Scientist: The target is a bacterial CBS domain-containing protein, possibly just one domain of it: MTHELLSVEPTILVQDAVQLMDKHNIGALAILSPIQDLLGIFTERDLLRRVIAKKLDPAKTKIEQVMTPKVMVAQASDNAMDLVEVMFREKFRHLPVVDGRKIVGIISLKDFYKCLLQKQL

The starting binder is a nanobody, numbered sequentially rather than by an antibody scheme: QVQLQESGGGLVQAGGSLRLSCTVSGRLFASSVLGWFRQAAGKGREFVAAMVNYDGRTYHTDSVKGRFTISKDSAKNTMYLQMNSLKPEDTAVYYCAHAYRPPVDFEPEDFSNWGQGTQVTVSS

Computed backbone of the complex, before any changes:
């Protein structure tokens, strides 16, 4: 839950979005409206399943056409282990986190795993 | 596993009121989407109302707007459906339902967990 939020507008092209994800070494982007409402997320899995497998041209495809809308959001106050359990059961790898209605971050299963490994070491 | 238990159904005269309750077991109530569906005899389940808990948005089907109010008590992990101005066509088994993702169209298949239902009968 320490990752800085990285977000983009829905009209960004997929090519530009994946370059941003590569530059920042992240597996997901939040897609926000101009008034900062969460419209969805775009993940490496979305790139695989909705862009490449569908033979869409990343240089001509807007991210809103291929993002995952209607995602579960976690409250900042939610218990971390409860979130991990749901993420495994529902096969979510990324989960936006809100405080009230405002998106404050995205957590990944990798973030929880790193935290657990650091605690053991 | 989320488990749901409805209560508060019964027999009521047209124009009357009834409050249904749905107690949700399990964790992450605040991050849940909860809904009410109903099934009249010989028909499929139809959407009645829903609440997205993280932002408090509520949704109602047109036939119940202004008459039914969905609400919650997070301390009790409980969702409510206040039904006012009841009509005979509201007669049905009412089910509560749970999902983690907000549904697109609030179809029954968008919800992962269901209660066993509570009968509401509105006499004329």
């Amino acid at each position: 839950m320490t990752h800085e939020l990285l977000s983009v507008e829905p009209t960004i092209l997929v090519q530009d979005a994946v370059q941003l994800m590569d530059k920042h070494n992240i597996g997901a982007l939040a897609i926000l409206s101009p008034i900062q409402d969460l419209l969805g997320i775009f993940t490496e899995r979305d790139l695989l399943r909705r862009v490449i497998a569908k033979k869409l041209d990343p240089a001509k495809t807007k991210i809103e056409q291929v993002m995952t809308p209607k995602v579960m959001v976690a409250q900042a106050s939610d218990n971390a282990m409860d979130l991990v359990e749901v993420m495994f059961r529902e096969k979510f790898r990324h989960l936006p986190v809100v405080d009230g209605r405002k998106i404050v971050g995205i957590i990944s299963l990798k973030d929880f795993y790193k935290c657990l490994l650091q605690k053991q070491l | 596993q989320v488990q749901l238990q409805e209560s508060g159904g019964g027999l009521v005269q047209a124009g009357g009121s009834l409050r249904l309750s749905c107690t949700v077991s399990g964790r992450l109530f605040a991050s849940s989407v909860l809904g009410w569906f109903r099934q009249a005899a010989g028909k499929g389940r139809e959407f009645v109302a829903a609440m997205v808990n993280y932002d408090g948005r509520t949704y109602h089907t047109d036939s119940v707007k202004g008459r039914f109010t969905i609400s919650k008590d997070s301390a009790k992990n409980t969702m409510y459906l206040q039904m006012n101005s009841l009509k005979p066509e509201d007669t049905a088994v009412y089910y509560c339902a749970h999902a983690y993702r907000p549904p697109v169209d609030f179809e029954p298949e968008d919800f992962s967990n269901w209660g066993q239902g509570t009968q509401v009968t509105v006499s004329s």

Where do they meet?

Colleague: The binder's CDR1 lies against target residues D78, D82, L83 and V86 and hydrogen-bonds to the backbone of V73 and Q75. CDR2 reaches the target's V73, V98 and R101, while CDR3 covers K70, V71, M72, V86, E90 and F92. All structures and binding effects here are computed, not measured.

Scientist: Does the binder mutation pair D55->N/P102->I strengthen or weaken the complex?

Colleague: It is predicted to strengthen it greatly, and becomes the incumbent. In CDR3, P102 rests against target K70 and V71, whereas I102 forms a backbone-to-backbone hydrogen bond with V71, plausibly because it has the amide hydrogen proline lacks. In CDR2, position 55 goes from touching target R101 to a backbone hydrogen bond with it. Binder Y54 also gains a hydrogen bond to target L38's backbone, and R57 a salt bridge to target D37. Neither mutation can take sole credit.

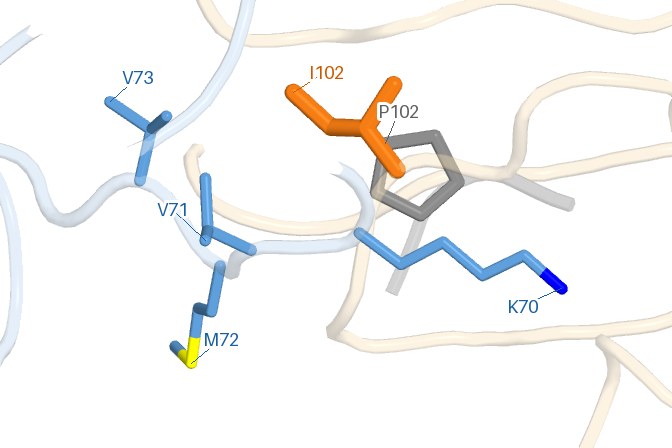
P102->I near target K70, V71, M72 and V73, with the old side chain gray, the new one orange and target residues blue. Throughout, dashed lines are the polar contacts of just the one model drawn; the discussion ignores those that don't recur across predictions.

Scientist: What consequence does Y100->F/R101->Q have for binding?

Colleague: Predicted binding becomes stronger, so both carry forward. F100 keeps tyrosine's contacts with target M72, V86 and E90, without the hydroxyl. Binder Q101 gives up arginine's salt bridge to target E90 but still hydrogen-bonds to that residue, stays against K70 and V71, and picks up F92. Some contacts vanish elsewhere, including Y54's bond to L38. A less polar pair may suit this partly hydrophobic patch.

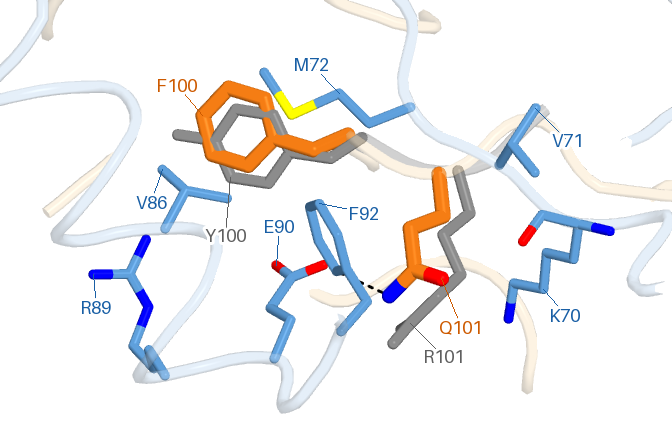
Y100->F/R101->Q amid target K70, V71, M72, V86, E90 and F92.

Scientist: Is R27->Q/F100->Y a weaker or stronger partner?

Colleague: Much weaker, the predictions suggest, with no reliable placement on the target. Glutamine cannot keep the salt bridge from CDR1's R27 to target D82, but the hydroxyl returns at 100 too, so either could be responsible.

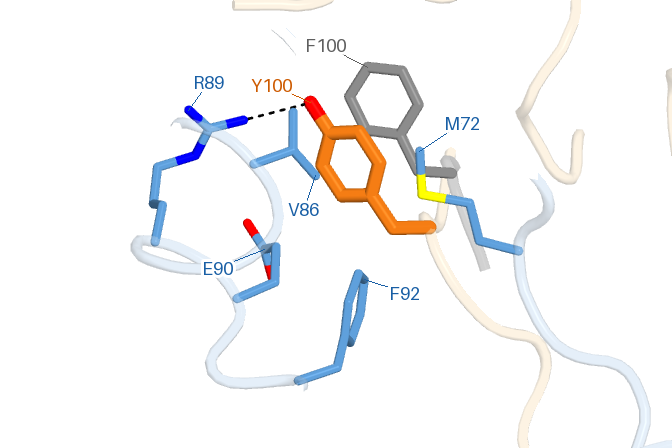
F100->Y beside target M72, V86, R89, E90 and F92.

Scientist: Is F100->Y alone better, worse or the same as the incumbent?

Colleague: Far worse in the prediction, which no longer settles on a binding mode. A hydroxyl might be awkward against target M72, V86 and E90, yet the earlier designs accommodate Y100 when binder position 101 is arginine. The penalty seems to depend on that neighbour, and the contacts don't explain how.

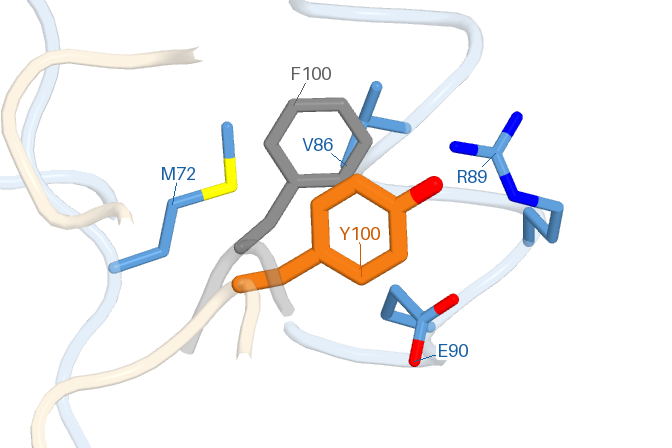
F100->Y with target M72, V86, R89 and E90.

Scientist: Tell me what Y54->M/F100->Y does to affinity.

Colleague: It sharply lowers predicted affinity and leaves the docking uncertain. Methionine replaces a CDR2 ring lying on target V73 and V98 with a flexible chain. Since F100->Y does comparable damage alone, this says little about methionine.

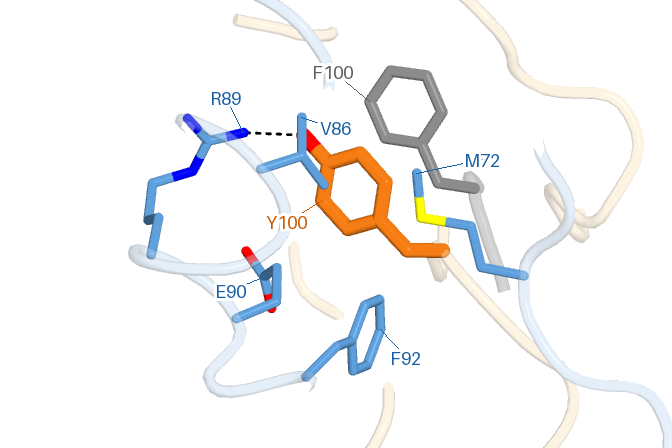
F100->Y and the surrounding target M72, V86, R89, E90 and F92.

Scientist: Does S31->L/I102->Y strengthen or weaken the complex?

Colleague: It weakens the modelled complex severely, and no trustworthy arrangement emerges. CDR1's S31 hydrogen-bonds to target D78 and the backbone of V73 and Q75, and leucine's side chain can make no such bonds. Tyrosine at 102 could keep the backbone bond to target V71 in principle, though its bulk may interfere.

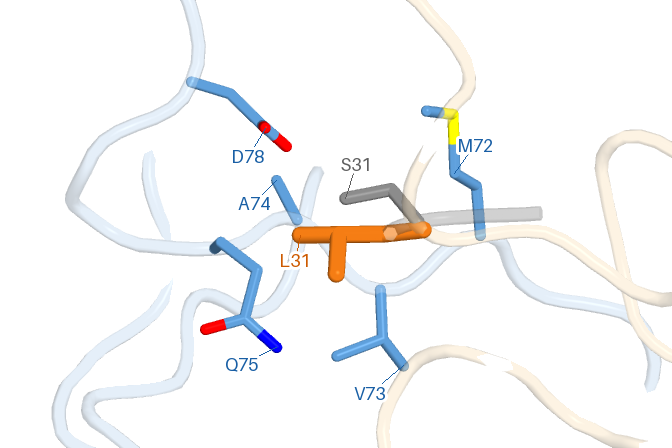
S31->L laid onto the incumbent's pose, near target V73, Q75 and D78.

Scientist: What follows for binding from Q101->G/I102->P?

Colleague: Binding is expected to become much weaker, with the binder's position unresolved. Glycine removes the side chain that touches target K70, V71 and F92 and bonds to E90. Proline cannot donate a backbone hydrogen bond to V71, although the starting design docks with P102, so the two losses may compound.

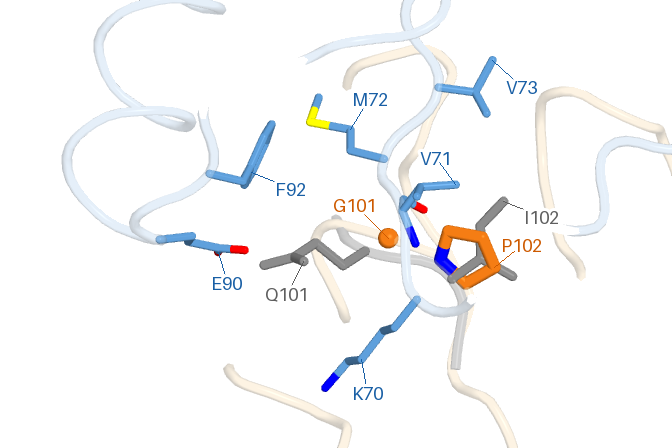
Q101->G/I102->P overlaid on the incumbent's pose, with target K70, V71, E90 and F92.

Scientist: Is G56->R/R57->L a weaker or stronger partner?

Colleague: Far weaker, it appears from the modelling, which cannot place it reliably. Leucine forfeits binder R57's salt bridge to target D37. G56 only grazes target R101, and arginine there would bring like charges together. Either change could hurt.

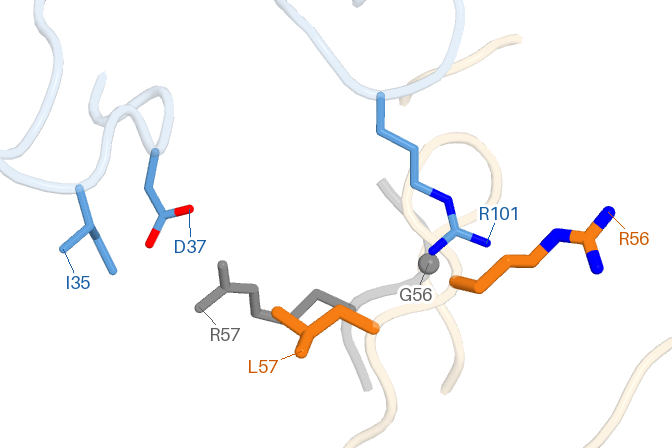
G56->R/R57->L near target I35, D37 and R101.

Scientist: How does Y54->I compare with the incumbent?

Colleague: It is predicted to be much worse, with no convincing fit. Isoleucine is hydrophobic, but shorter and branched near the backbone, so it probably cannot cover target V73 and V98 as the flat ring does.

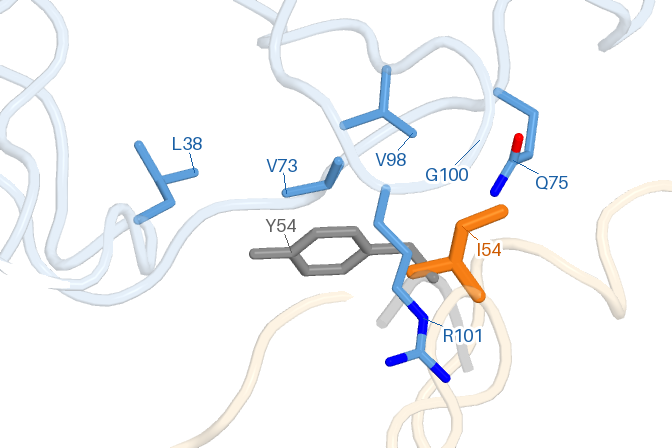
Y54->I laid onto the incumbent's pose, with target L38, V73, V98 and R101.

Scientist: What does F100->H do to affinity?

Colleague: It lowers computed affinity greatly, and the pose becomes doubtful. Histidine keeps a ring but is smaller and more polar. As with tyrosine, that suggests the contact with target M72 and V86 prefers a nonpolar ring in this version of CDR3.

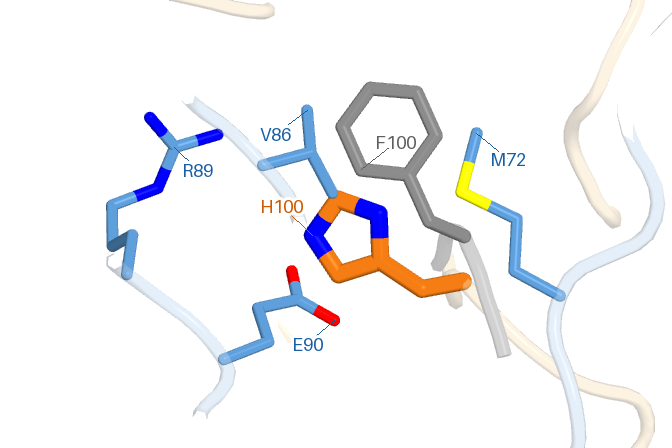
F100->H in the incumbent's pose, beside target M72, V86, R89 and E90.

Scientist: Does S31->E/V104->A strengthen or weaken the complex?

Colleague: It weakens it heavily in the prediction, leaving no dependable docking. Glutamate puts a longer, negative side chain where serine bonds to target D78, inviting crowding and repulsion. Alanine also trims CDR3's contact with target P69, so the effects can't be separated.

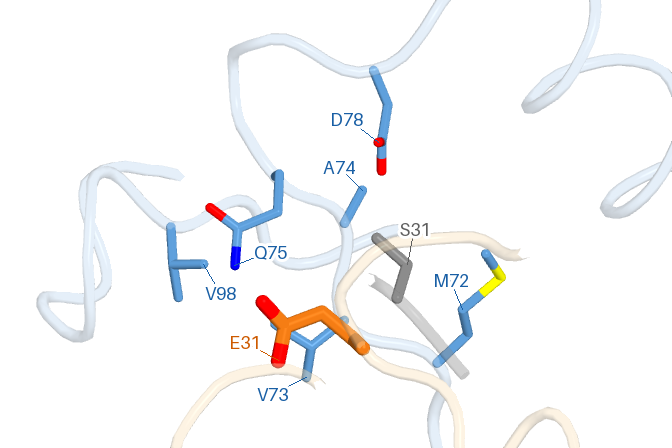
S31->E superimposed on the incumbent's pose, near target V73, Q75 and D78.

Scientist: What consequence does N55->D/F100->Y have?

Colleague: Modelled binding becomes far weaker, without a well-defined complex. Both mutations restore starting residues, affecting the backbone bond to target R101 and the contact with M72, V86 and E90. F100->Y suffices for such a drop, and aspartate's opposite charge to target R101 evidently doesn't rescue it.

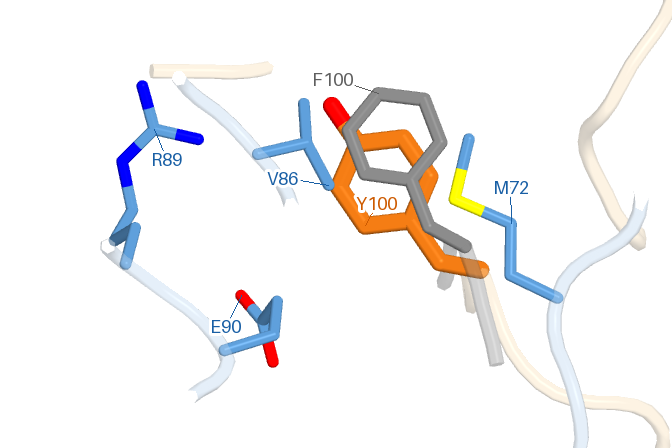
F100->Y shown against target M72, V86, R89 and E90.

Scientist: Is Y54->W a weaker or stronger partner?

Colleague: Much weaker, going by the prediction, and its placement is unclear. Tryptophan is aromatic, but may be too broad for the space by target V73 and V98. Together with isoleucine, it suggests that shape matters here beyond hydrophobicity.

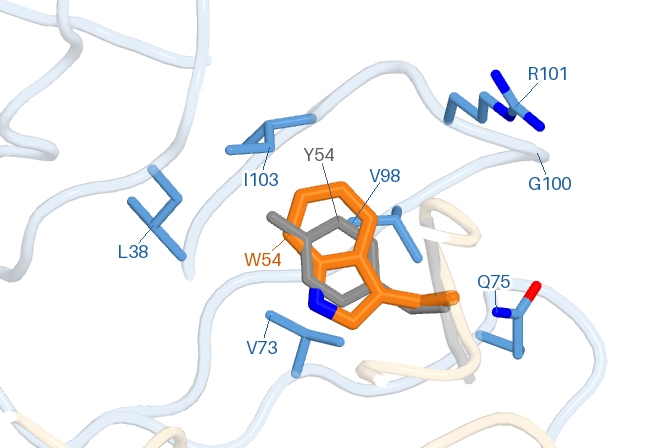
Y54->W among target L38, V73, Q75, V98, R101 and I103.

Scientist: Is A30->N better, worse or the same as the incumbent?

Colleague: Better, as predicted, and it becomes the new incumbent. In CDR1, alanine only brushes target Q75, whereas asparagine lies against it and gains a backbone hydrogen bond. A somewhat longer polar residue seems to suit this polar neighbour while leaving S31's bonds intact.

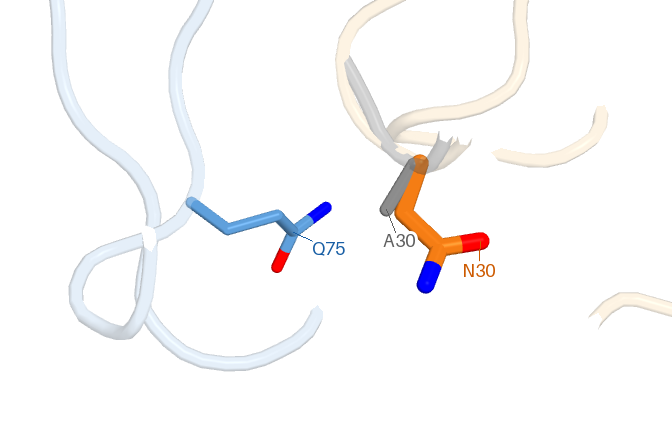
A30->N next to target Q75.

Scientist: Tell me what Y54->K/F100->D does to affinity.

Colleague: It lowers predicted affinity drastically, and the binder adopts a different pose. K54 leaves target V73 and V98 and ends up near the like-charged K62. D100 leaves M72, V86 and E90 and just skims E64 and Q65. Replacing both rings with charges probably removes the hydrophobic anchoring at the original site.

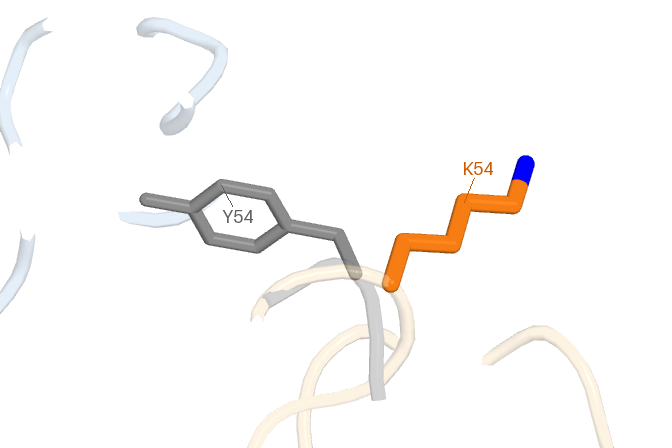
Y54->K, with the old binder laid onto the new pose and no target residue close enough to draw.

Scientist: Which design is best overall?

Colleague: The one carrying A30->N/D55->N/Y100->F/R101->Q/P102->I. It is predicted to bind far better than the start, with a confidently modelled interface: QVQLQESGGGLVQAGGSLRLSCTVSGRLFNSSVLGWFRQAAGKGREFVAAMVNYNGRTYHTDSVKGRFTISKDSAKNTMYLQMNSLKPEDTAVYYCAHAFQIPVDFEPEDFSNWGQGTQVTVSS

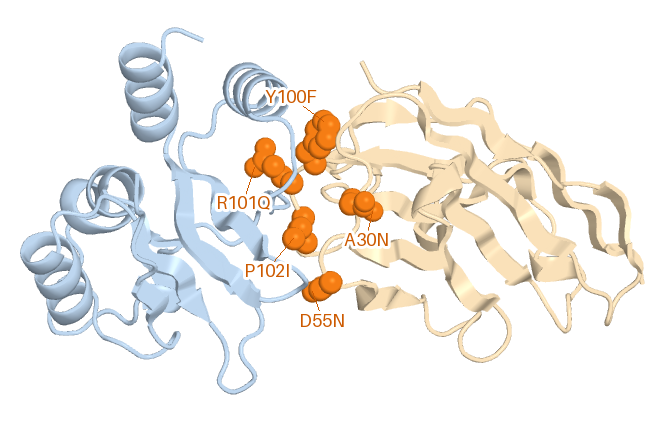
The final complex, with the target pale blue, the binder pale orange and side chains differing from the start as orange spheres.

Scientist: So what does this target want from a binder?

Colleague: The predictions favor two well-fitted rings: tyrosine at binder position 54 on target V73 and V98, and phenylalanine at 100 on M72, V86 and E90. They also favor asparagine at 30 against target Q75.

Support for other positions comes from paired mutations or contacts alone. Hydrogen bonds come from a small serine at 31 to target V73, Q75 and D78, asparagine at 55 to target R101, glutamine at 101 to E90, and isoleucine's backbone at 102 to V71. Binder L28 and V104 add nonpolar contacts with L83 and P69, respectively. Salt bridges link binder R27, R57 and D110 to target D82, D37 and K70.

The predictions argue against isoleucine or tryptophan at 54, and against polar rings at 100 alongside Q101. More tentatively, avoid charges at those two anchors, bulk at 31, proline at 102 and removing the arginines at 27 and 57.